Scientist: A phenylalanine on a helix lies amid the site we are looking at, with aliphatic and charged side chains around it. The target is a winged helix-turn-helix transcriptional regulator from Bacteroides.

Its sequence is: MHIQGVITGDIVDSTKVESNKRTELLLALKETIADINQYIGLVKIEIYRGDSFQIIIPDSVNALRIAILIRLGLQRKTPNENIRSQKWDARISLGIGDISFSAPSIPESDGEAFRNSGRAFDKLGKNYHLIISTPWSEINNELEVSTKFADILINSWSYLQIEVIYHSLLIRMTQKELAKRLNLSPQTLNKRIVNAKVEAIEKYIARFEQIIKGKDGIE

The starting design, a 65-residue minibinder, is: MTFSSRELKQRLIAILAEALYSLVEEKAIRRSGRGRITREEFAQAQQDDPAFQEALREYERYRRQ

A model of the two together, with the target as the first chain:
């Protein structure tokens, strides 16, 4: 039995995204998937109705980091005229579970991860952008409040912070190396990370990864 | 020494809550122009911050579980 992640998501206020910007928004989503595939692990995305998507994450340990990166990937590409009023974003439901009954076409497969993702998405309130559902009730109870707190913290990030944090979560390297890659001074990079309280989000992600490793029997 | 699942959940929530407290305080200090604020000014800033009030409400709900 192999535990996988499934994201069910949609674009926030998709009807308010100008039609001339919709192609650019979908490109931002696809570029984010390309970054994830390059630096974290292979995932598969299907986009439907122009504003909804499903992502299959075989390596479920990375699923929460990927979920956060999807949001930041859209947020960081928000057109300059929209930054204050119409920040690009997504609502994301992350379902964890078994997909052992997979048909040859994984996105159309039935399974626990698909059901958890879809059912949790239906419960996602209008004021929240992230919900997590796993097969384990004690894990769901633990993550319910911490996920809401993390969601609020992520929503607080400025555009300049989002750019740094996106790369910080995507690429495992020192702040000095990351600053060089982003053409920033180490001091500027560190200030943005510290002011955004990224350490708290990193602990939240690390706790999720620890939980999944313990459940997946990875030894 | 090991922590129970409830203790581990409480630790993570406290870390996230502390981060939100810090953001409210830093914002208030910046708005003051003095590089510091009184305890009363910090309390008022908390009351005036919608994101912090939402987080506080969720924390109180958790504590009643």
């Amino acid at each position: 039995m192999h535990i996988q992640g499934v994201i069910t998501g949609d674009i926030v206020d998709s009807t308010k995204v100008e039609s001339n910007k919709r192609t650019e928004l979908l490109l931002a989503l696809k570029e984010t998937i390309a970054d994830i595939n390059q630096y974290i692990g292979l995932v598969k995305i299907e986009i439907y109705r122009g504003d909804s998507f499903q992502i299959i994450i075989p390596d479920s340990v990375n699923a929460l980091r990927i979920a956060i990166l999807i949001r930041l990937g859209l947020q960081r590409k928000t057109p300059n005229e929209n930054i204050r009023s119409q920040k690009w974003d997504a609502r994301i439901s992350l379902g964890i579970g078994d997909i052992s009954f997979s048909a040859p076409s994984i996105p159309e497969s039935d399974g626990e991860a698909f059901r958890n993702s879809g059912r949790a998405f239906d419960k996602l309130g209008k004021n929240y952008h992230l919900i997590i559902s796993t097969p384990w009730s004690e894990i769901n109870n633990e993550l319910e409040v911490s996920t809401k707190f993390a969601d609020i913290l992520i929503n607080s990030w400025s555009y300049l912070q989002i750019e740094v944090i996106y790369h910080s979560l995507l690429i495992r390297m020192t702040q000095k190396e990351l600053a060089k890659r982003l053409n920033l001074s180490p001091q500027t990079l560190n200030k943005r990370i510290v002011n955004a309280k990224v350490e708290a989000i990193e602990k939240y992600i690390a706790r999720f990864e620890q939980i999944i490793k313990g459940k997946d029997g990875i030894e | 020494m090991t922590f129970s699942s409830r203790e581990l959940k409480q630790r993570l929530i406290a870390i996230l809550a502390e981060a939100l407290y810090s953001l409210v305080e830093e914002k208030a200090i910046r708005r003051s122009g003095r590089g510091r604020i009184t305890r009363e000014e910090f309390a008022q800033a908390q009351q005036d911050d919608p994101a912090f009030q939402e987080a506080l409400r969720e924390y109180e709900r958790y504590r009643r579980q």

How do they meet?

Colleague: All the structures and binding outcomes here come from computation, and none from measurement. Residues numbered above 100 are the target's, and the rest are the binder's. The phenylalanine is F149, which meets I13, L16 and A17 of binder helix 1 and Y59 of helix 3. Farther along, helix 1 passes target K197, while helix 3 also reaches target E144, V145 and K148.

Scientist: Taking that as the working design, what do L23A and E54A do?

Colleague: The variant is predicted to bind far more weakly. L23 in helix 1 rests against target K197, and E54 in helix 3 only grazes Y128. With the alanines, the binder cannot be placed reliably. Lost leucine packing is a plausible cause, but the substitutions are not tested separately.

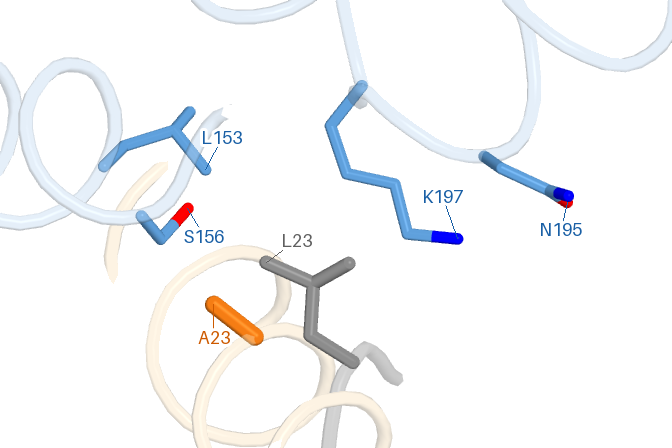
L23A beside target L153, S156, N195 and K197, with the old side chain gray, the new one orange and target residues blue. Here and below, any dashes link polar atoms that lie close in one sampled model; a bond that most other predictions lack is treated as absent in the text.

Scientist: What about E54D with R61Q?

Colleague: Predicted binding is essentially unchanged, so the working design stays. In helix 3, D54 gains a hydrogen bond to target Y128, while Q61 gives up the arginine's salt bridge to E144. These may cancel, or neither may matter much.

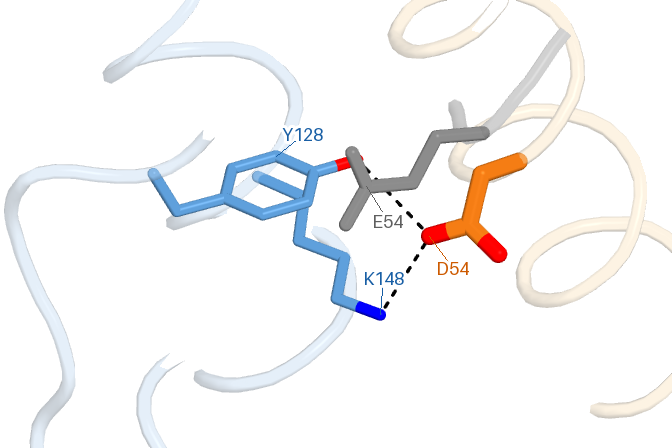
E54D near target Y128 and K148, with the old binder overlaid on the new pose.

Scientist: And L16A with E26Q?

Colleague: That pair is computed to be highly unfavorable. L16 sits among target S146, F149, A150 and A200, and E26 forms a salt bridge with K197. No dependable pose emerges for the variant. Alanine probably leaves a hollow in the hydrophobic contact, and glutamine removes a matching charge.

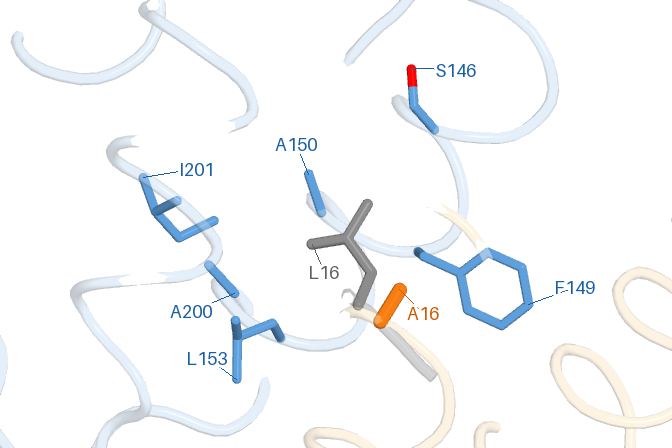
L16A among target S146, F149, A150, L153, A200 and I201.

Scientist: How do E26D and Y62T fare?

Colleague: They give a poorer predicted binder, whose placement is uncertain. Aspartate keeps the charge that pairs with target K197 but has less reach, and threonine lacks the ring that Y62 in helix 3 lays against V145. Either shortening could be responsible.

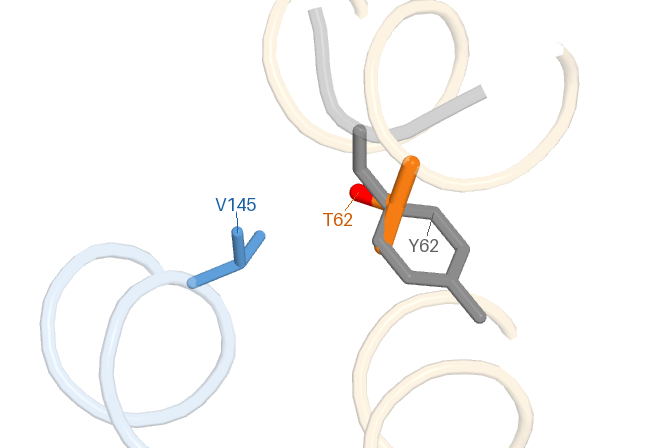
Y62T beside target V145, with the variant overlaid on the earlier pose.

Scientist: What happens with A19G and E58D?

Colleague: This variant is predicted to bind more weakly. A19 in helix 1 nestles against target L153 and K197, which glycine hardly reaches. In helix 3, D58 keeps the contact with K148 and adds a salt bridge to it, but lies near the negative E144. That repulsion could contribute, as could glycine's missing methyl group and low helix propensity.

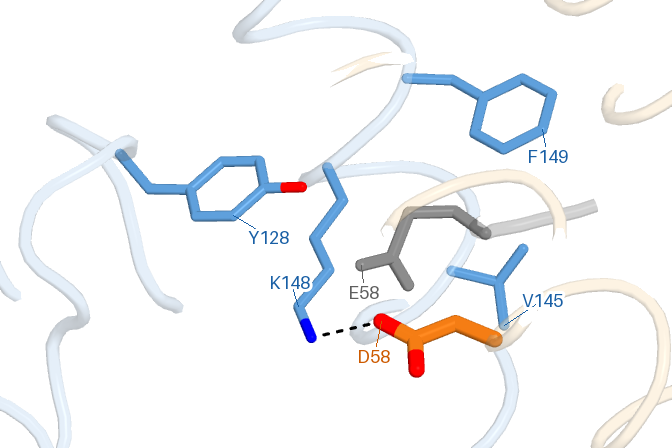
E58D with target Y128, V145, K148 and F149.

Scientist: What comes of L23Y with Q65E?

Colleague: It is a much poorer predicted binder, with no trustworthy pose. The ring may not fit where L23 meets target K197. Q65, at the binder's tail, only brushes N141, which makes position 23 the likelier cause, though that is an inference.

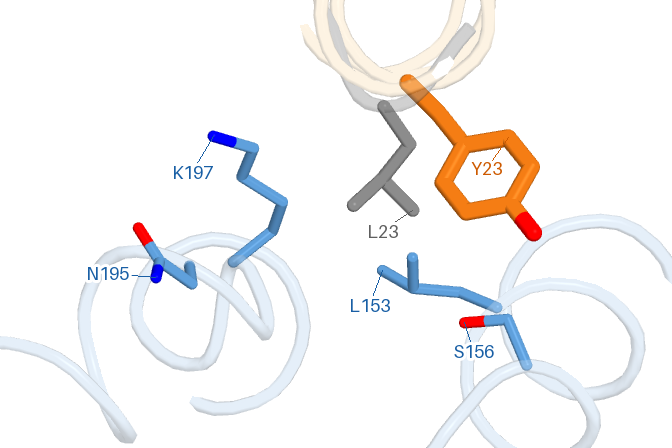
L23Y overlaid on the earlier pose, near target L153, S156, N195 and K197.

Scientist: And L12F together with A19Y?

Colleague: Binding is predicted to be far weaker. L12 in helix 1 lies against target K203, Y204 and R207, and A19 sits close against L153 and K197. The variant has no settled position, perhaps because one or both rings hold the helix away from the target.

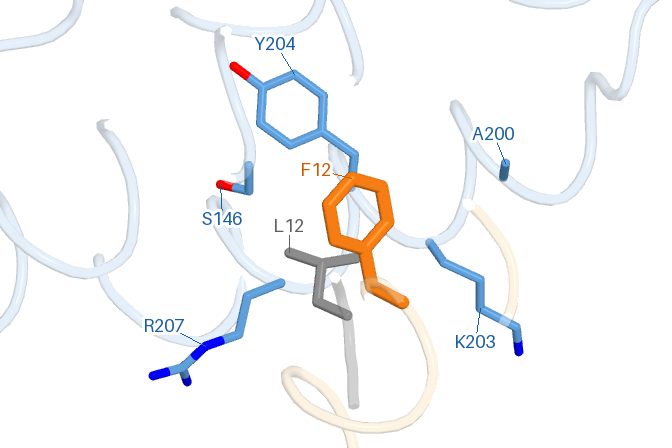
L12F among target S146, A200, K203, Y204 and R207.

Scientist: What do L16D and E26N do?

Colleague: They are computed to be strongly unfavorable, and the new contacts cannot be assigned. Aspartate would bury a charge where leucine meets target F149 and A200, which is usually costly. Asparagine also lacks the charge for E26's salt bridge to K197.

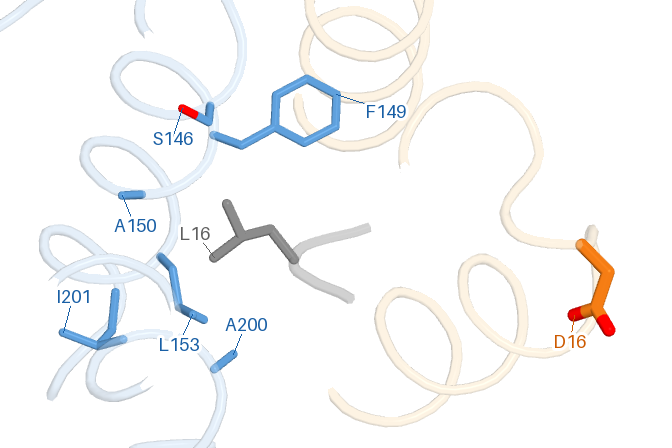
L16D overlaid on the earlier pose, among target S146, F149, A150, L153, A200 and I201.

Scientist: How about A19Q with S22E?

Colleague: The variant is predicted to bind much more weakly, and its pose is unresolved. A19 and S22 both meet target K197, the serine through a hydrogen bond. Glutamate might seem a natural partner for lysine, but both new side chains are longer and may crowd this stretch of helix 1.

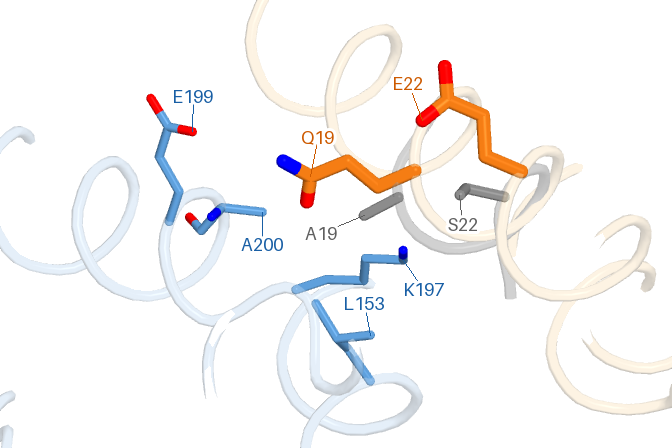
A19Q and S22E overlaid on the earlier pose, near target L153, K197, E199 and A200.

Scientist: What is the result of A17D and E58D?

Colleague: A far poorer predicted binder, without a reliable pose. Beforehand, A17 touches target F149 and E58 lies along K148. D58 is compatible with a defined pose alongside A19G, so I suspect the charge that A17D puts against the aromatic ring.

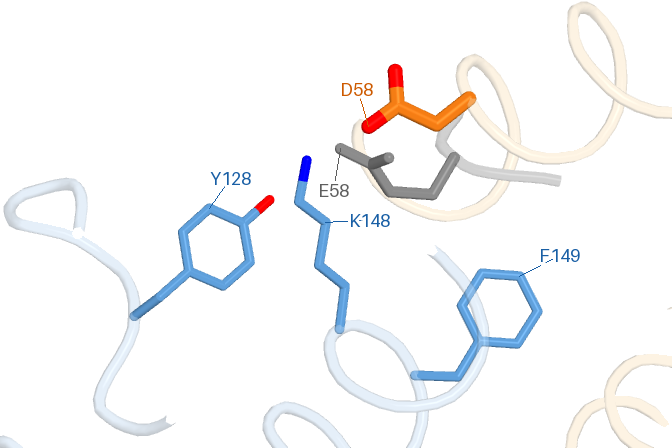
E58D overlaid on the earlier pose, beside target Y128, K148 and F149.

Scientist: And I13L with E58D?

Colleague: This variant is predicted to bind more tightly and becomes the working design. I13 contacts target V145 and F149, whereas L13 contacts V145 and S146. D58 forms a salt bridge with K148, though close to E144, and binder A51 gains contacts with N127 and Y128. Leucine branches farther from the backbone and may suit this helical position better, but neither substitution can take sole credit.

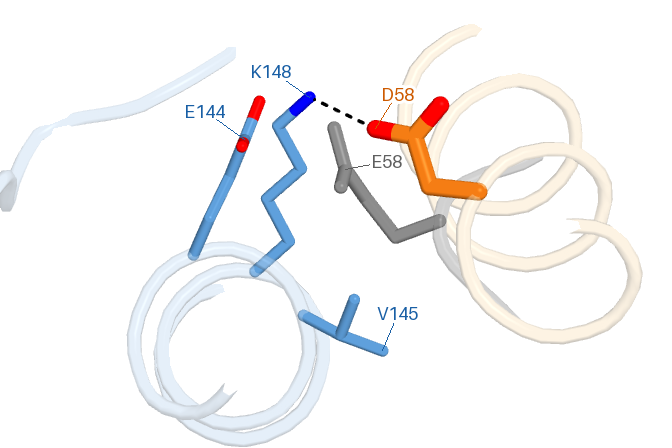
E58D near target E144, V145 and K148, with the old binder overlaid on the new pose.

Scientist: From there, what do Q10Y and L13Y do?

Colleague: They are computed to be unfavorable. Position 10 in helix 1 has no lasting target contact either way. Y13 keeps V145 and S146, and adds packing against E142 and a hydrogen bond to its backbone. Binder S5 gains a hydrogen bond to R207, but L16 loses Y204. The ring may shift the helix, trading hydrophobic packing for less useful polar contacts.

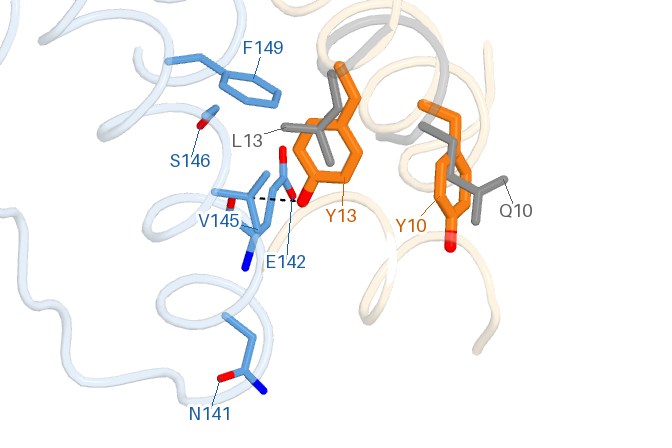
L13Y and Q10Y with target N141, E142, V145, S146 and F149.

Scientist: What about L13I with L16A?

Colleague: That is a much poorer predicted binder, with no clear placement. Position 13, against target V145 and S146, returns to an isoleucine that the starting design accommodates. Suspicion therefore falls on trimming L16, which here contacts S146, F149, A200 and Y204.

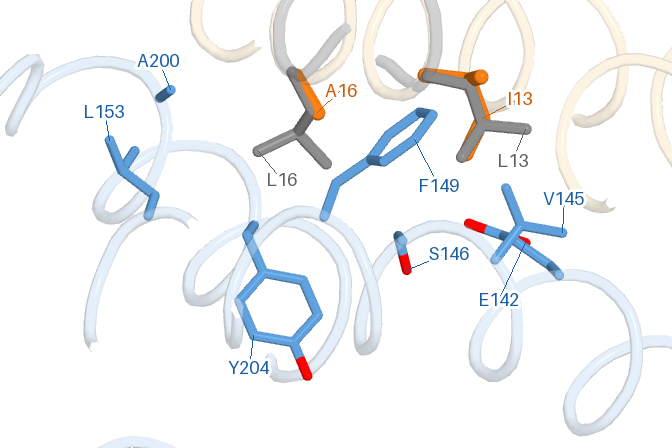
L16A and L13I among target E142, V145, S146, F149, L153, A200 and Y204.

Scientist: How do L12R and A19V fare?

Colleague: The variant is predicted to bind far more weakly, and its geometry is uncertain. Arginine would bring a positive charge to where leucine lies against target K203 and R207. Valine adds a branch where alanine fits against L153 and K197. Repulsion, crowding or both could explain it.

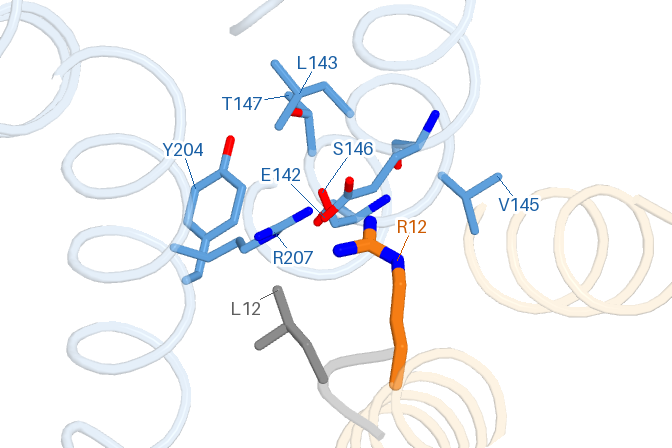
L12R overlaid on the earlier pose, near target E142, L143, V145, S146, T147, Y204 and R207.

Scientist: And F52M with Y59E?

Colleague: This helix 3 pair is computed to be very unfavorable, leaving no credible pose. F52 only skims target I152, while Y59 covers V145 and F149. A carboxylate probably suits that hydrophobic patch badly, although replacing F52 could also disturb the binder's own fold.

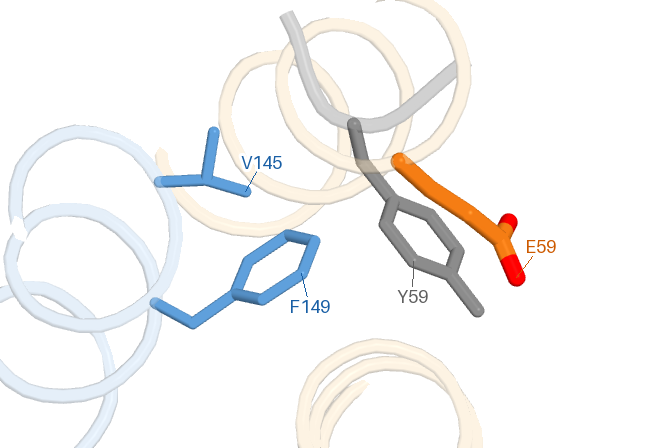
Y59E overlaid on the earlier pose, beside target V145 and F149.

Scientist: What happens with V24I and D58E?

Colleague: The variant is a better predicted binder, and both substitutions are kept. Neither valine nor isoleucine at position 24 in helix 1 holds a target contact. E58 lies against K148 in place of D58's salt bridge and remains near E144, while binder E54 likewise trades a salt bridge with K148 for packing. These contacts do not clearly explain the gain.

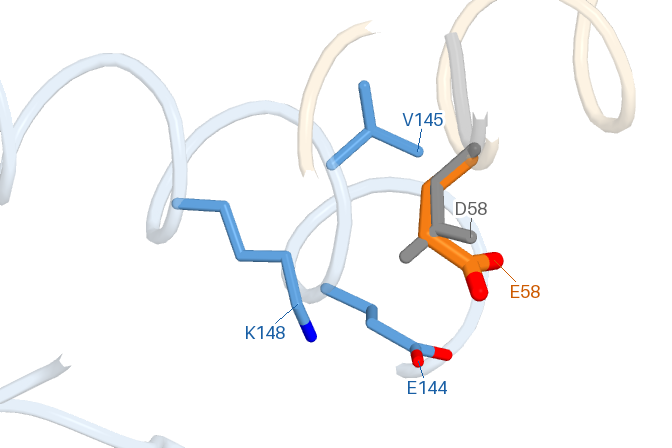
D58E beside target E144, V145 and K148.

Scientist: Which design comes out best overall?

Colleague: That one, which is predicted to bind far more tightly than the start. Position 58 is glutamate again, so the net gain belongs jointly to I13L and V24I.

Its sequence is: MTFSSRELKQRLLAILAEALYSLIEEKAIRRSGRGRITREEFAQAQQDDPAFQEALREYERYRRQ

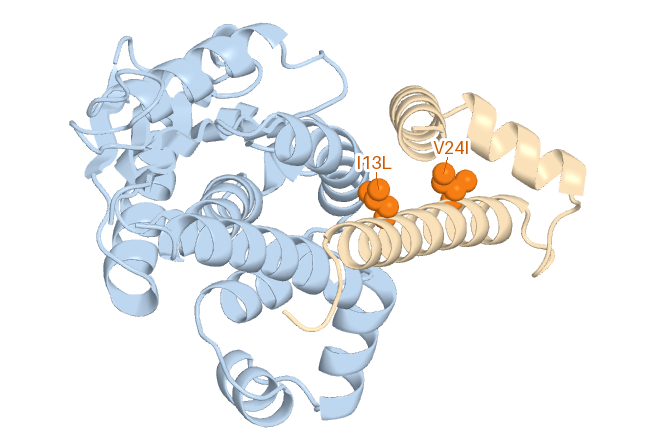
The whole final complex, with the target pale blue, the binder pale orange and the I13L and V24I side chains as orange spheres.

Scientist: So what does this target want from a binder?

Colleague: The predictions favor a closely fitted hydrophobic face around target F149. In the confidently modelled final interface, helix 1 supplies leucines at 12, 13, 16, 20 and 23, along with I15 and small alanines at 17 and 19. Helix 3 lays Y59 across V145 and F149 and Y62 against V145, while A51 and A55 make backbone hydrogen bonds to Y128. Polar partners line the edge: binder K9 pairs with E138, S22 and E26 with K197, and E54 and E58 rest against K148.

The predictions argue against shrinking L16, putting charge at 12, 16, 17 or 59, adding rings at 12, 13 or 23, and making A19 either larger or smaller. Because the substitutions come in pairs, these preferences are inferences, best supported at 16 and 19. Extra hydrogen bonds and salt bridges do not reliably improve predicted binding, so preserving the hydrophobic fit comes first.